# Designing a minibinder against a NifU-like protein

The target was a NifU-like protein from Coxiellaceae, or possibly one domain of it. Its site combined a hydrophobic helical patch near the N-terminus with neighbouring strands and loops, bordered by positively charged side chains.

Target sequence: MNYSKEVLDCFFSVRHSGVLMREHSQIKRGEIGTRDQGYVCKLHVRYELDEIKEAKFQAYGSVLAISACEYVCRWLENKTFKDAKKLTAIHICEKLNLSACETYVALIIERLCKKTLKD

Starting 72-residue minibinder: SKEELEAAIADIERRIDKANRNYFDGQDSAERNAKSAKELEKGYAYYEEVFNKELKELKAIFKELLELQEKQ

The predicted pose of the binder on its target:
């Protein structure tokens, strides 16, 4: 199986892996999946007013899962909540040039983002 | 050969997957065991350092294998 250039660019340049711990910061956290389902993805978002300032992820999974989470964290930074909620699985598939058998990851990450960003 | 390269790539993918799973498990362990925010922060930092060191070596190998595959 060949990964797209876009997937590999994210995988080889991961800089958003980790967690957010700030005593006086506003942070939203979300999680999707279970170990029994074969995946767990967590997203941490720090914001000020309505703007996302920092995003981090933890992913139990593969090269593809890591890459998708990294891309989404990059995309989320400096977005307002209104704009960030517009993220779709289609957007993720297109930007990472995912094959049909890889689209499940985009669906998982879309759901994770919507869960994390809900009020 | 082509077959040997494909097998090496598959092996490195498995090792990367295991390293990431170990990192995730370490983060969960830090969360369960910490008794203060300071202790939690140290736990997170430790497992991130271990993961980054391991992943650096694996990524270097993976990149070389992918470059060889592309040249075929």
């Amino acid at each position: 199986m060949n990964y797209s250039k876009e997937v590999l660019d994210c995988f080889f340049s991961v800089r958003h892996s980790g967690v957010l711990m700030r005593e006086h910061s506003q942070i939203k956290r979300g999680e999707i999946g279970t170990r029994d389902q074969g995946y767990v993805c967590k997203l941490h978002v720090r914001y000020e007013l309505d703007e996302i300032k920092e995003a981090k992820f933890q992913a139990y999974g593969s090269v593809l899962a890591i890459s998708a989470c990294e891309y989404v964290c990059r995309w989320l930074e400096n977005k307002t909540f209104k704009d960030a909620k517009k993220l779709t699985a289609i957007h993720i598939c297109e930007k990472l040039n995912l094959s049909a058998c890889e689209t499940y990851v985009a669906l998982i990450i879309e759901r994770l983002c919507k869960k994390t960003l809900k009020d | 050969s082509k077959e040997e390269l494909e097998a090496a790539i598959a092996d490195i993918e498995r090792r990367i997957d295991k390293a990431n799973r170990n990192y995730f498990d370490g983060q969960d362990s830090a969360e369960r065991n910490a008794k203060s925010a300071k202790e939690l922060e140290k736990g997170y930092a430790y497992y991130e350092e271990v993961f980054n060191k391991e992943l650096k070596e694996l990524k270097a190998i993976f990149k070389e294998l992918l470059e060889l595959q592309e040249k075929q």

All structures and outcomes described here were predicted by computer, and none was measured.

In the starting design, the binder's first helix laid Phe24 against the target's Val40, Gln58, Ala59 and Tyr60, while nearby acidic residues paired with target Arg35 and Lys42. On the second helix, Leu40 and Tyr44 met the target loop carrying Met21, and Lys59, Phe62, Lys63 and Leu66 covered the patch around target Phe12. Every mutation was made in the binder, and each variant was compared with its parent, the best design up to that point.

1. Tyrosine in place of Phe24, on the first helix, left the modelled interface about as good as before. The new ring still lay against target Arg35, Val40 and Tyr60, but no longer against Lys42, Gln58 or Ala59. The added hydroxyl brought no evident benefit, and phenylalanine stayed.

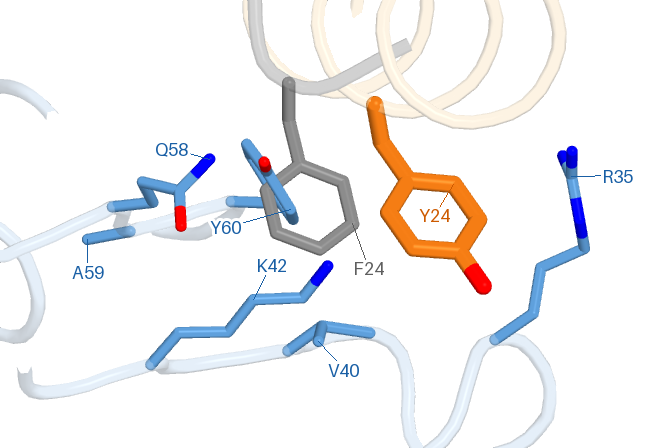
Tyrosine (orange) in place of Phe24 (gray), with target Arg35, Val40, Lys42, Gln58, Ala59 and Tyr60 in blue. The close-ups each come from a single predicted structure, whose polar contacts are dashed; the discussion ignores those that don't recur across predictions.

2. With histidine in place of Phe51, on the second helix, the modelled interface improved greatly. Phenylalanine had only grazed target Ser17, and histidine made no lasting contact, although binder Asn20 gained a hydrogen bond to the backbone of target Gly61. The local contacts did not explain so large a gain, which may have been indirect. This variant became the parent.

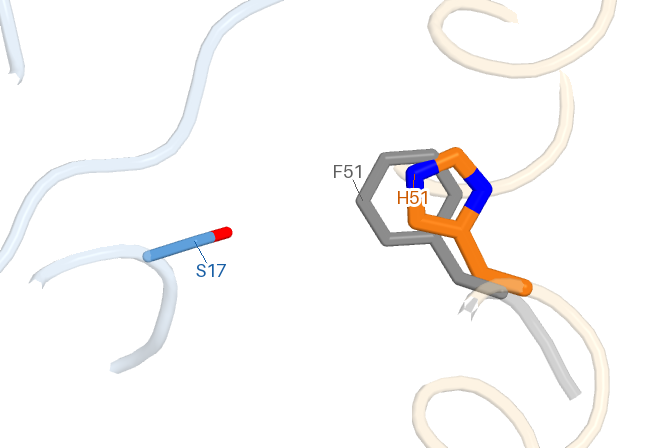
Histidine in place of Phe51, shown with target Ser17.

3. A variant with isoleucine in place of Asn20 and glutamate in place of Gln69 underperformed badly in silico. Ile20 leaned on target Tyr60, giving up the Gly61 hydrogen bond and contact with Ile66. Binder Asp17 bonded to Gly61 instead, but Glu13, Phe24 and Gln27 each lost some packing. Position 69 remained peripheral, making isoleucine the likelier, though unproven, cause. Neither mutation was kept.

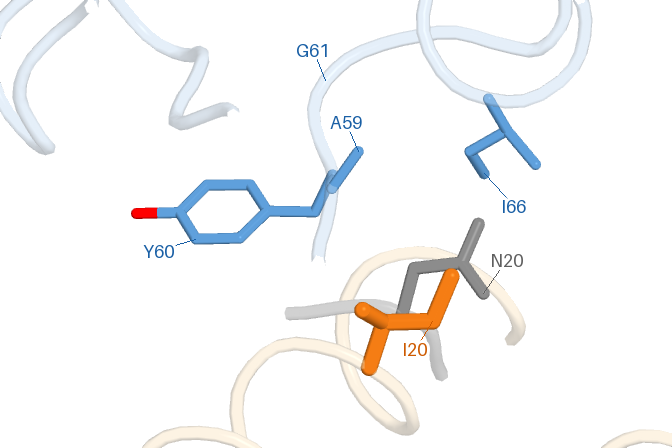
Isoleucine in place of Asn20, with target Ala59, Tyr60, Gly61 and Ile66.

4. Tyrosine in place of Phe24, now in the parent carrying His51, was expected to give a weaker binder. Both rings touched the same target residues, so the contacts offered no explanation. Possibly the hydroxyl was shielded from water without finding a partner. Tyrosine had helped in neither background and was dropped again.

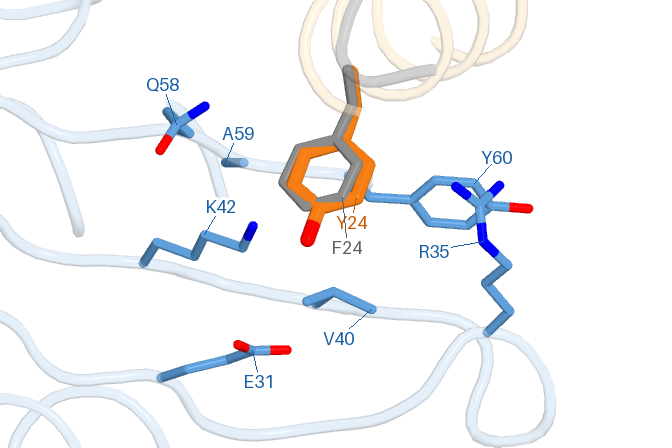
Tyrosine in place of Phe24, among target Glu31, Arg35, Val40, Lys42, Gln58, Ala59 and Tyr60.

5. Serine in place of Glu31 came with methionine in place of Leu66, and the modelled interface deteriorated. Serine gave up the salt bridge to target Lys42, while methionine kept target Leu8 but traded Phe12 for Tyr3. Binder Asn20 also lost its bond to target Gly61, though Gln69 gained one to target Asn2. Either mutation could have been responsible, and the parent stood.

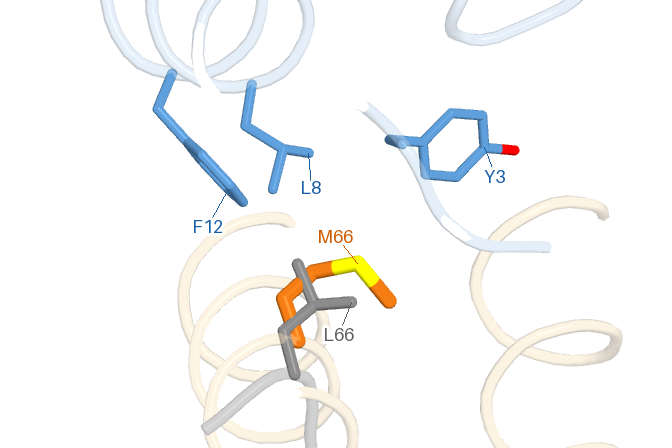
Methionine in place of Leu66, beside target Tyr3, Leu8 and Phe12.

6. Aspartate in place of Glu31, together with alanine in place of Lys59, was expected to make a far weaker binder. The complex could not be modelled reliably, so the new contacts were unknown. In the parent, Glu31 had paired with target Lys42, and Lys59 had lain across target Phe11 and Phe12 while hydrogen-bonding to the Phe11 backbone. Shortening both may have loosened both helices' hold at once, and the pair was discarded.

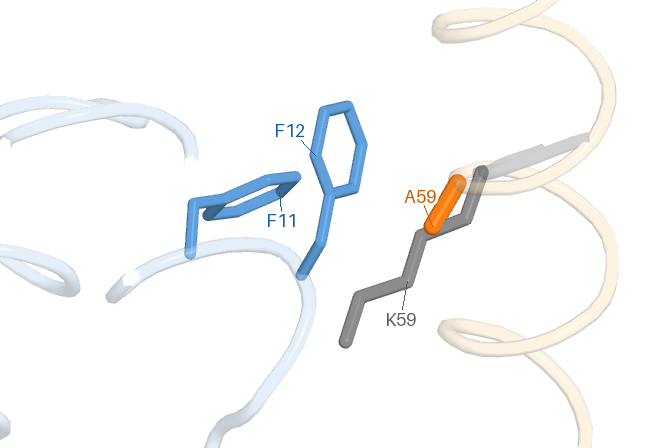
Alanine in place of Lys59, with target Phe11 and Phe12.

7. The variant with asparagine in place of Glu41 and leucine in place of Lys59 outperformed its parent in silico. Leucine lost the backbone hydrogen bond but kept hydrophobic contact with target Phe11 and Phe12, while position 41 still only brushed target Met21. On the first helix, Asp17 took over the Gly61 bond from Asn20, which shifted onto target Tyr60. The same exchange had occurred in variant 3, so it alone could not explain either result. Both mutations were carried forward, their separate effects unknown.

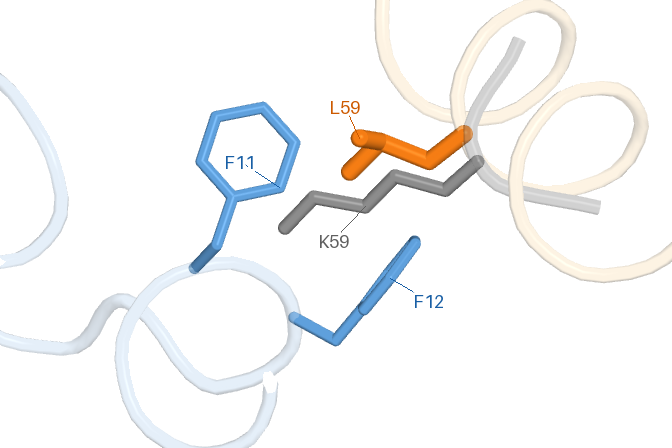
Leucine in place of Lys59, against target Phe11 and Phe12.

8. With glutamate in place of Asp17, serine in place of Asn20, lysine in place of Arg21 and lysine in place of Leu59, the modelled interface improved. Ser20 hydrogen-bonded to the backbone of target Ala59 and Gly61, and Glu17 rested on Gly61 and Ser62. Lys21 stayed on target Tyr60 without arginine's close approach to the similarly charged Arg35, and Lys59 recovered its bond to target Phe11. Compact serine may have let the helix sit closer, but no mutation was isolated. All four entered the parent.

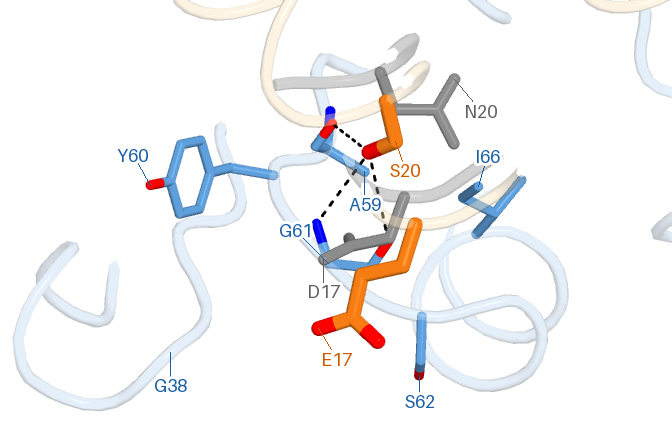
Glutamate in place of Asp17 and serine in place of Asn20, near target Ala59, Tyr60, Gly61 and Ser62.

9. Glutamine in place of Lys21, combined with arginine in place of Lys59, underperformed in silico. Glutamine still touched target Tyr60, and arginine preserved lysine's interactions while also reaching target Val14. The losses lay elsewhere, including the bond from binder Ser20 to target Ala59 and the salt bridge from binder Asp28 to target Lys42. A small shift in seating may have outweighed the added contact, and the parent was retained.

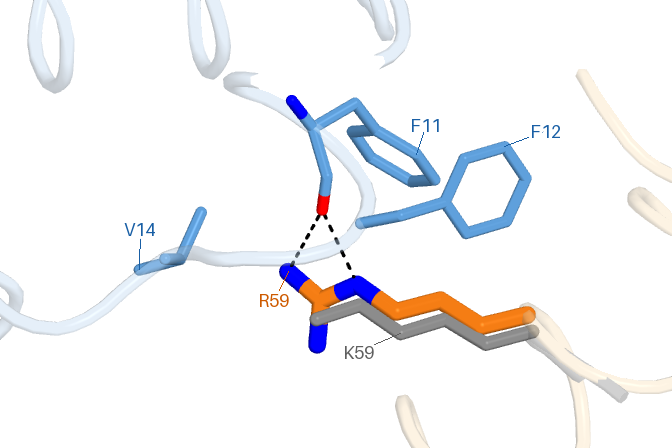
Arginine in place of Lys59, with target Phe11, Phe12 and Val14.

10. Serine in place of Asp28 performed on a par with the parent in silico. Salt bridges to target Arg35 and Lys42 gave way to a hydrogen bond with Arg35. The charge at this first-helix position therefore seemed dispensable, perhaps because binder Asp25 still paired with Arg35. Aspartate remained in the parent.

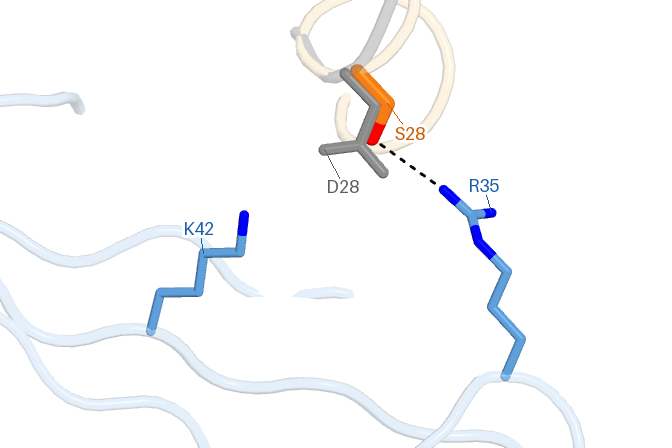
Serine in place of Asp28, near target Arg35 and Lys42.

11. With glycine in place of Ser20, alanine in place of Lys21, proline in place of Leu40 and alanine in place of Tyr44, the modelled interface deteriorated sharply. Ala21 still reached target Tyr60, but serine's hydrogen bonds vanished, and positions 40 and 44 let go of the target loop bearing Val19 and Met21. Glycine and proline also tend to destabilize helices, so both lost contacts and a poorer fold were plausible causes. None was adopted.

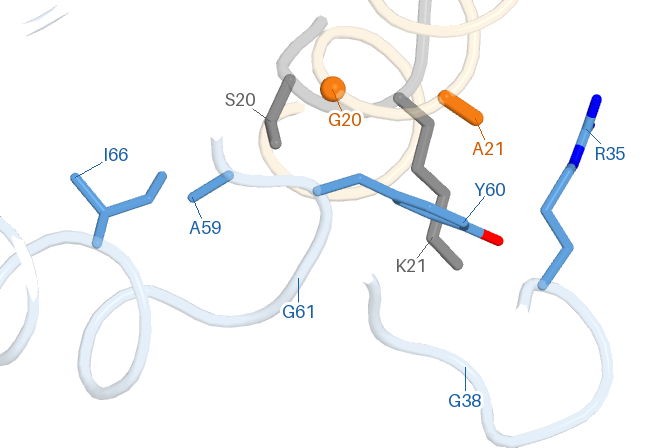
Glycine in place of Ser20 and alanine in place of Lys21, with target Arg35, Ala59, Tyr60 and Gly61.

12. Isoleucine in place of both Phe24 and Gln27 was expected to yield a stronger binder. Ile24 held on to target Val40, Gln58, Ala59 and Tyr60 but no longer touched charged Arg35 and Lys42. Ile27 exchanged a hydrogen bond with Gln58 for nonpolar contact with target Val19, and binder Tyr23 settled against Gln58. The pair plausibly matched the hydrophobic parts of this surface better, and both joined the parent.

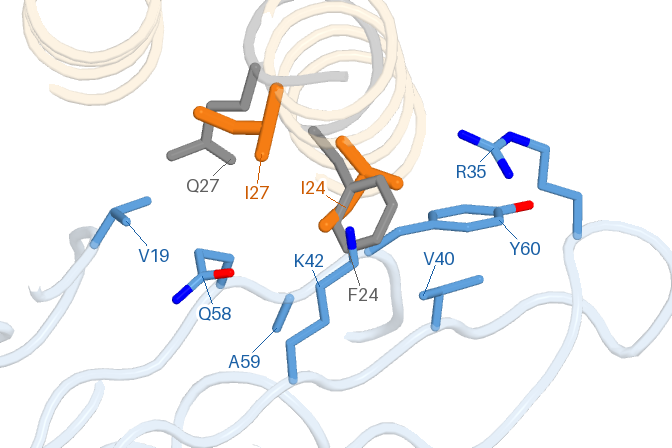
Isoleucine in place of Phe24 and of Gln27, with target Val19, Val40, Gln58, Ala59 and Tyr60.

13. A variant carrying phenylalanine in place of Ser20, glutamine in place of Ile24, leucine in place of Tyr44 and valine in place of Phe62 underperformed by a wide margin in silico. No trustworthy arrangement of the complex emerged. A bulky ring may not have fitted where serine had met the target backbone, and valine probably could not span target Tyr3, Phe11, Phe12 and Val63 as Phe62 had. The causes could not be separated, and the variant was set aside.

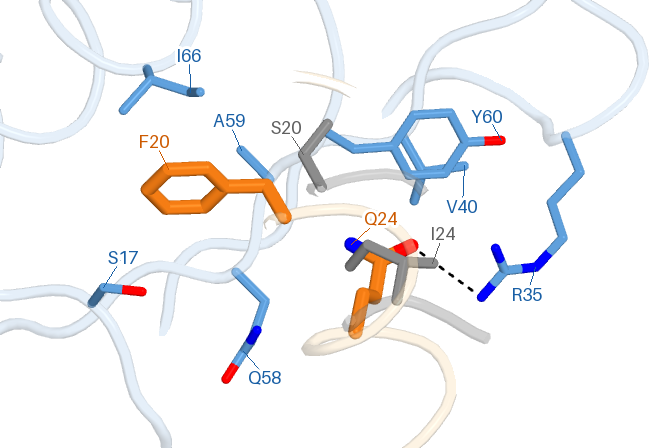
Glutamine in place of Ile24 and phenylalanine in place of Ser20, with target Val40, Gln58, Ala59, Tyr60 and Ile66.

14. Leucine in place of Ile27 made little difference to predicted binding. It kept the contact with target Val19 and added Gln58, while binder Ile24 slipped off target Val40. Either branched hydrophobic side chain appeared to suit the position, and isoleucine stayed.

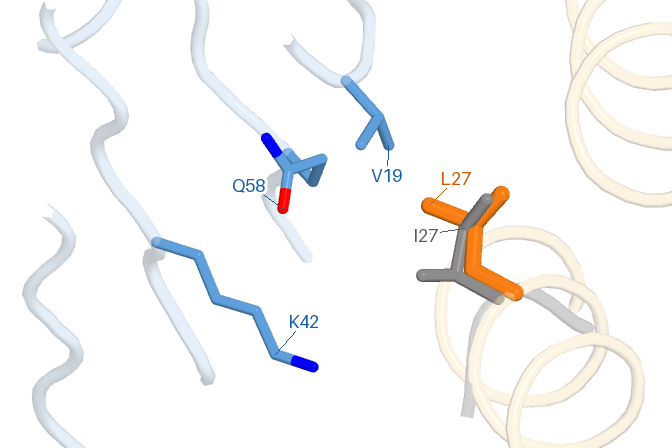
Leucine in place of Ile27, with target Val19, Lys42 and Gln58.

15. With arginine in place of Glu17, the modelled interface neither improved nor deteriorated appreciably. Arginine remained on target Gly61 and Ser62, reached Tyr60 and hydrogen-bonded to the Gly38 backbone. Tolerance of this charge reversal suggested that packing mattered more here than the sign of the charge. The parent kept glutamate.

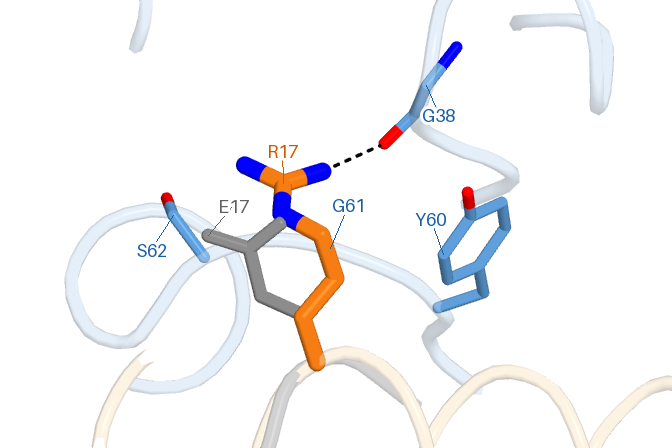
Arginine in place of Glu17, beside target Gly38, Tyr60, Gly61 and Ser62.

16. Aspartate in place of Glu13, isoleucine in place of Lys21, proline in place of Asn41 and phenylalanine in place of Gln69 were together expected to give a much weaker binder. The shorter Asp13 lost the hydrogen bond to target Tyr3, Pro41 lost contact with target Met21, and binder Ser20 no longer bonded to Gly61. Ile21 still met target Tyr60, and Phe69 hardly engaged. Reduced reach and a proline within the second helix were reasonable suspects. The parent was unchanged.

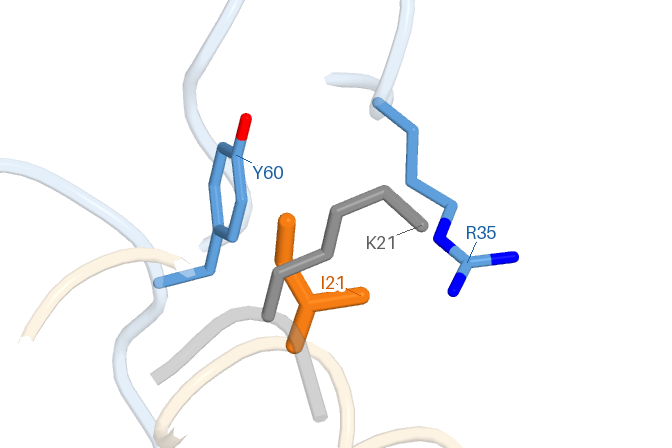
Isoleucine in place of Lys21, near target Arg35 and Tyr60.

17. Leucine in place of Lys59, this time alone, underperformed in silico. It still covered target Phe11 and Phe12, but its side chain could not bond to the Phe11 backbone, and first-helix contacts with target Gly61, Ser62 and Val63 were lost too. This suggested that lysine's amine helped seat the binder, and lysine was kept. The gain in variant 7 may thus have come from Asn41 or depended on that earlier background.

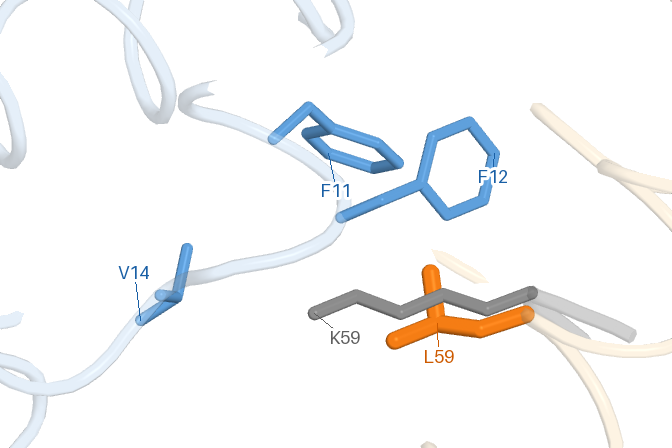
Leucine in place of Lys59, with target Phe11, Phe12 and Val14.

18. Glycine in place of Ser1 and aspartate in place of Glu48 roughly matched the parent in silico. The N-terminal residue had no stable contact in either form. On the second helix, Glu48 had only skimmed target Gly18, whereas aspartate hydrogen-bonded to the Val19 backbone. The new bond came with no net advantage, and neither mutation was retained.

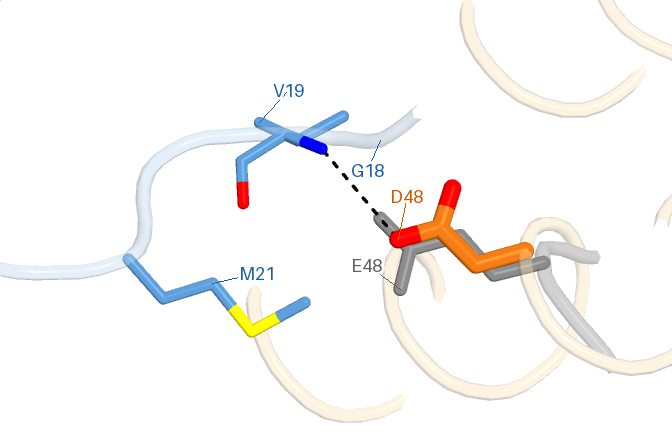
Aspartate in place of Glu48, near target Gly18, Val19 and Met21.

The best design overall was variant 12: SKEELEAAIADIERRIEKASKNYIDGIDSAERNAKSAKELNKGYAYYEEVHNKELKELKAIFKELLELQEKQ

It differed from the start by Glu17, Ser20, Lys21, Ile24, Ile27, Asn41 and His51. It far outperformed the starting design in silico, and its interface was predicted with confidence.

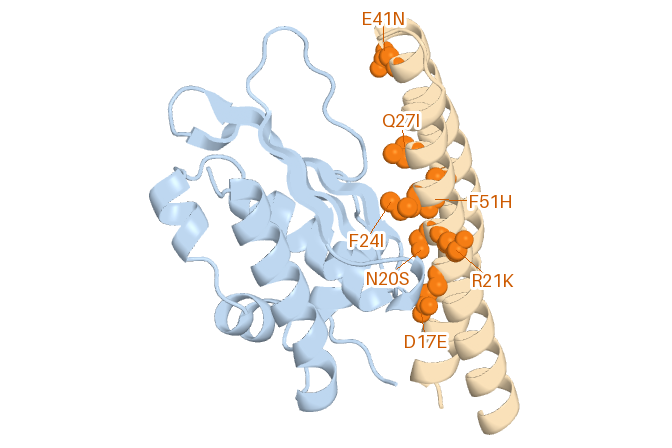
The final complex, with the target in pale blue, the binder in pale orange and side chains that differ from the start as orange spheres.

On the binder's first helix, the predictions favored a small hydrogen-bonding residue at position 20, beside the backbone of target Gly61, and branched hydrophobic residues at 24 and 27, facing the target's strands and Val19. These preferences emerged from combined mutations. Glu13 reached target Tyr3, Ile16 met Phe11 and Val63, and aspartates at 25 and 28 complemented the basic edge formed by Arg35 and Lys42. Position 28 also accepted serine, and position 17 took a long side chain of either charge.

On the second helix, the favored design kept Leu40, Asn41 and Tyr44 against the target's Met21 loop, and Phe62, Lys63 and Leu66 over the Phe12 patch. Single mutations supported lysine over leucine at 59, where it supplied both packing and a backbone hydrogen bond, and histidine over phenylalanine at 51, for reasons the contacts left unclear. The predictions gave no support to tyrosine at 24. With the caution owed to grouped mutations, they also argued against bulky hydrophobic residues or glycine at 20, prolines within the second helix, and shortened side chains at 13, 31, 44, 59 and 62.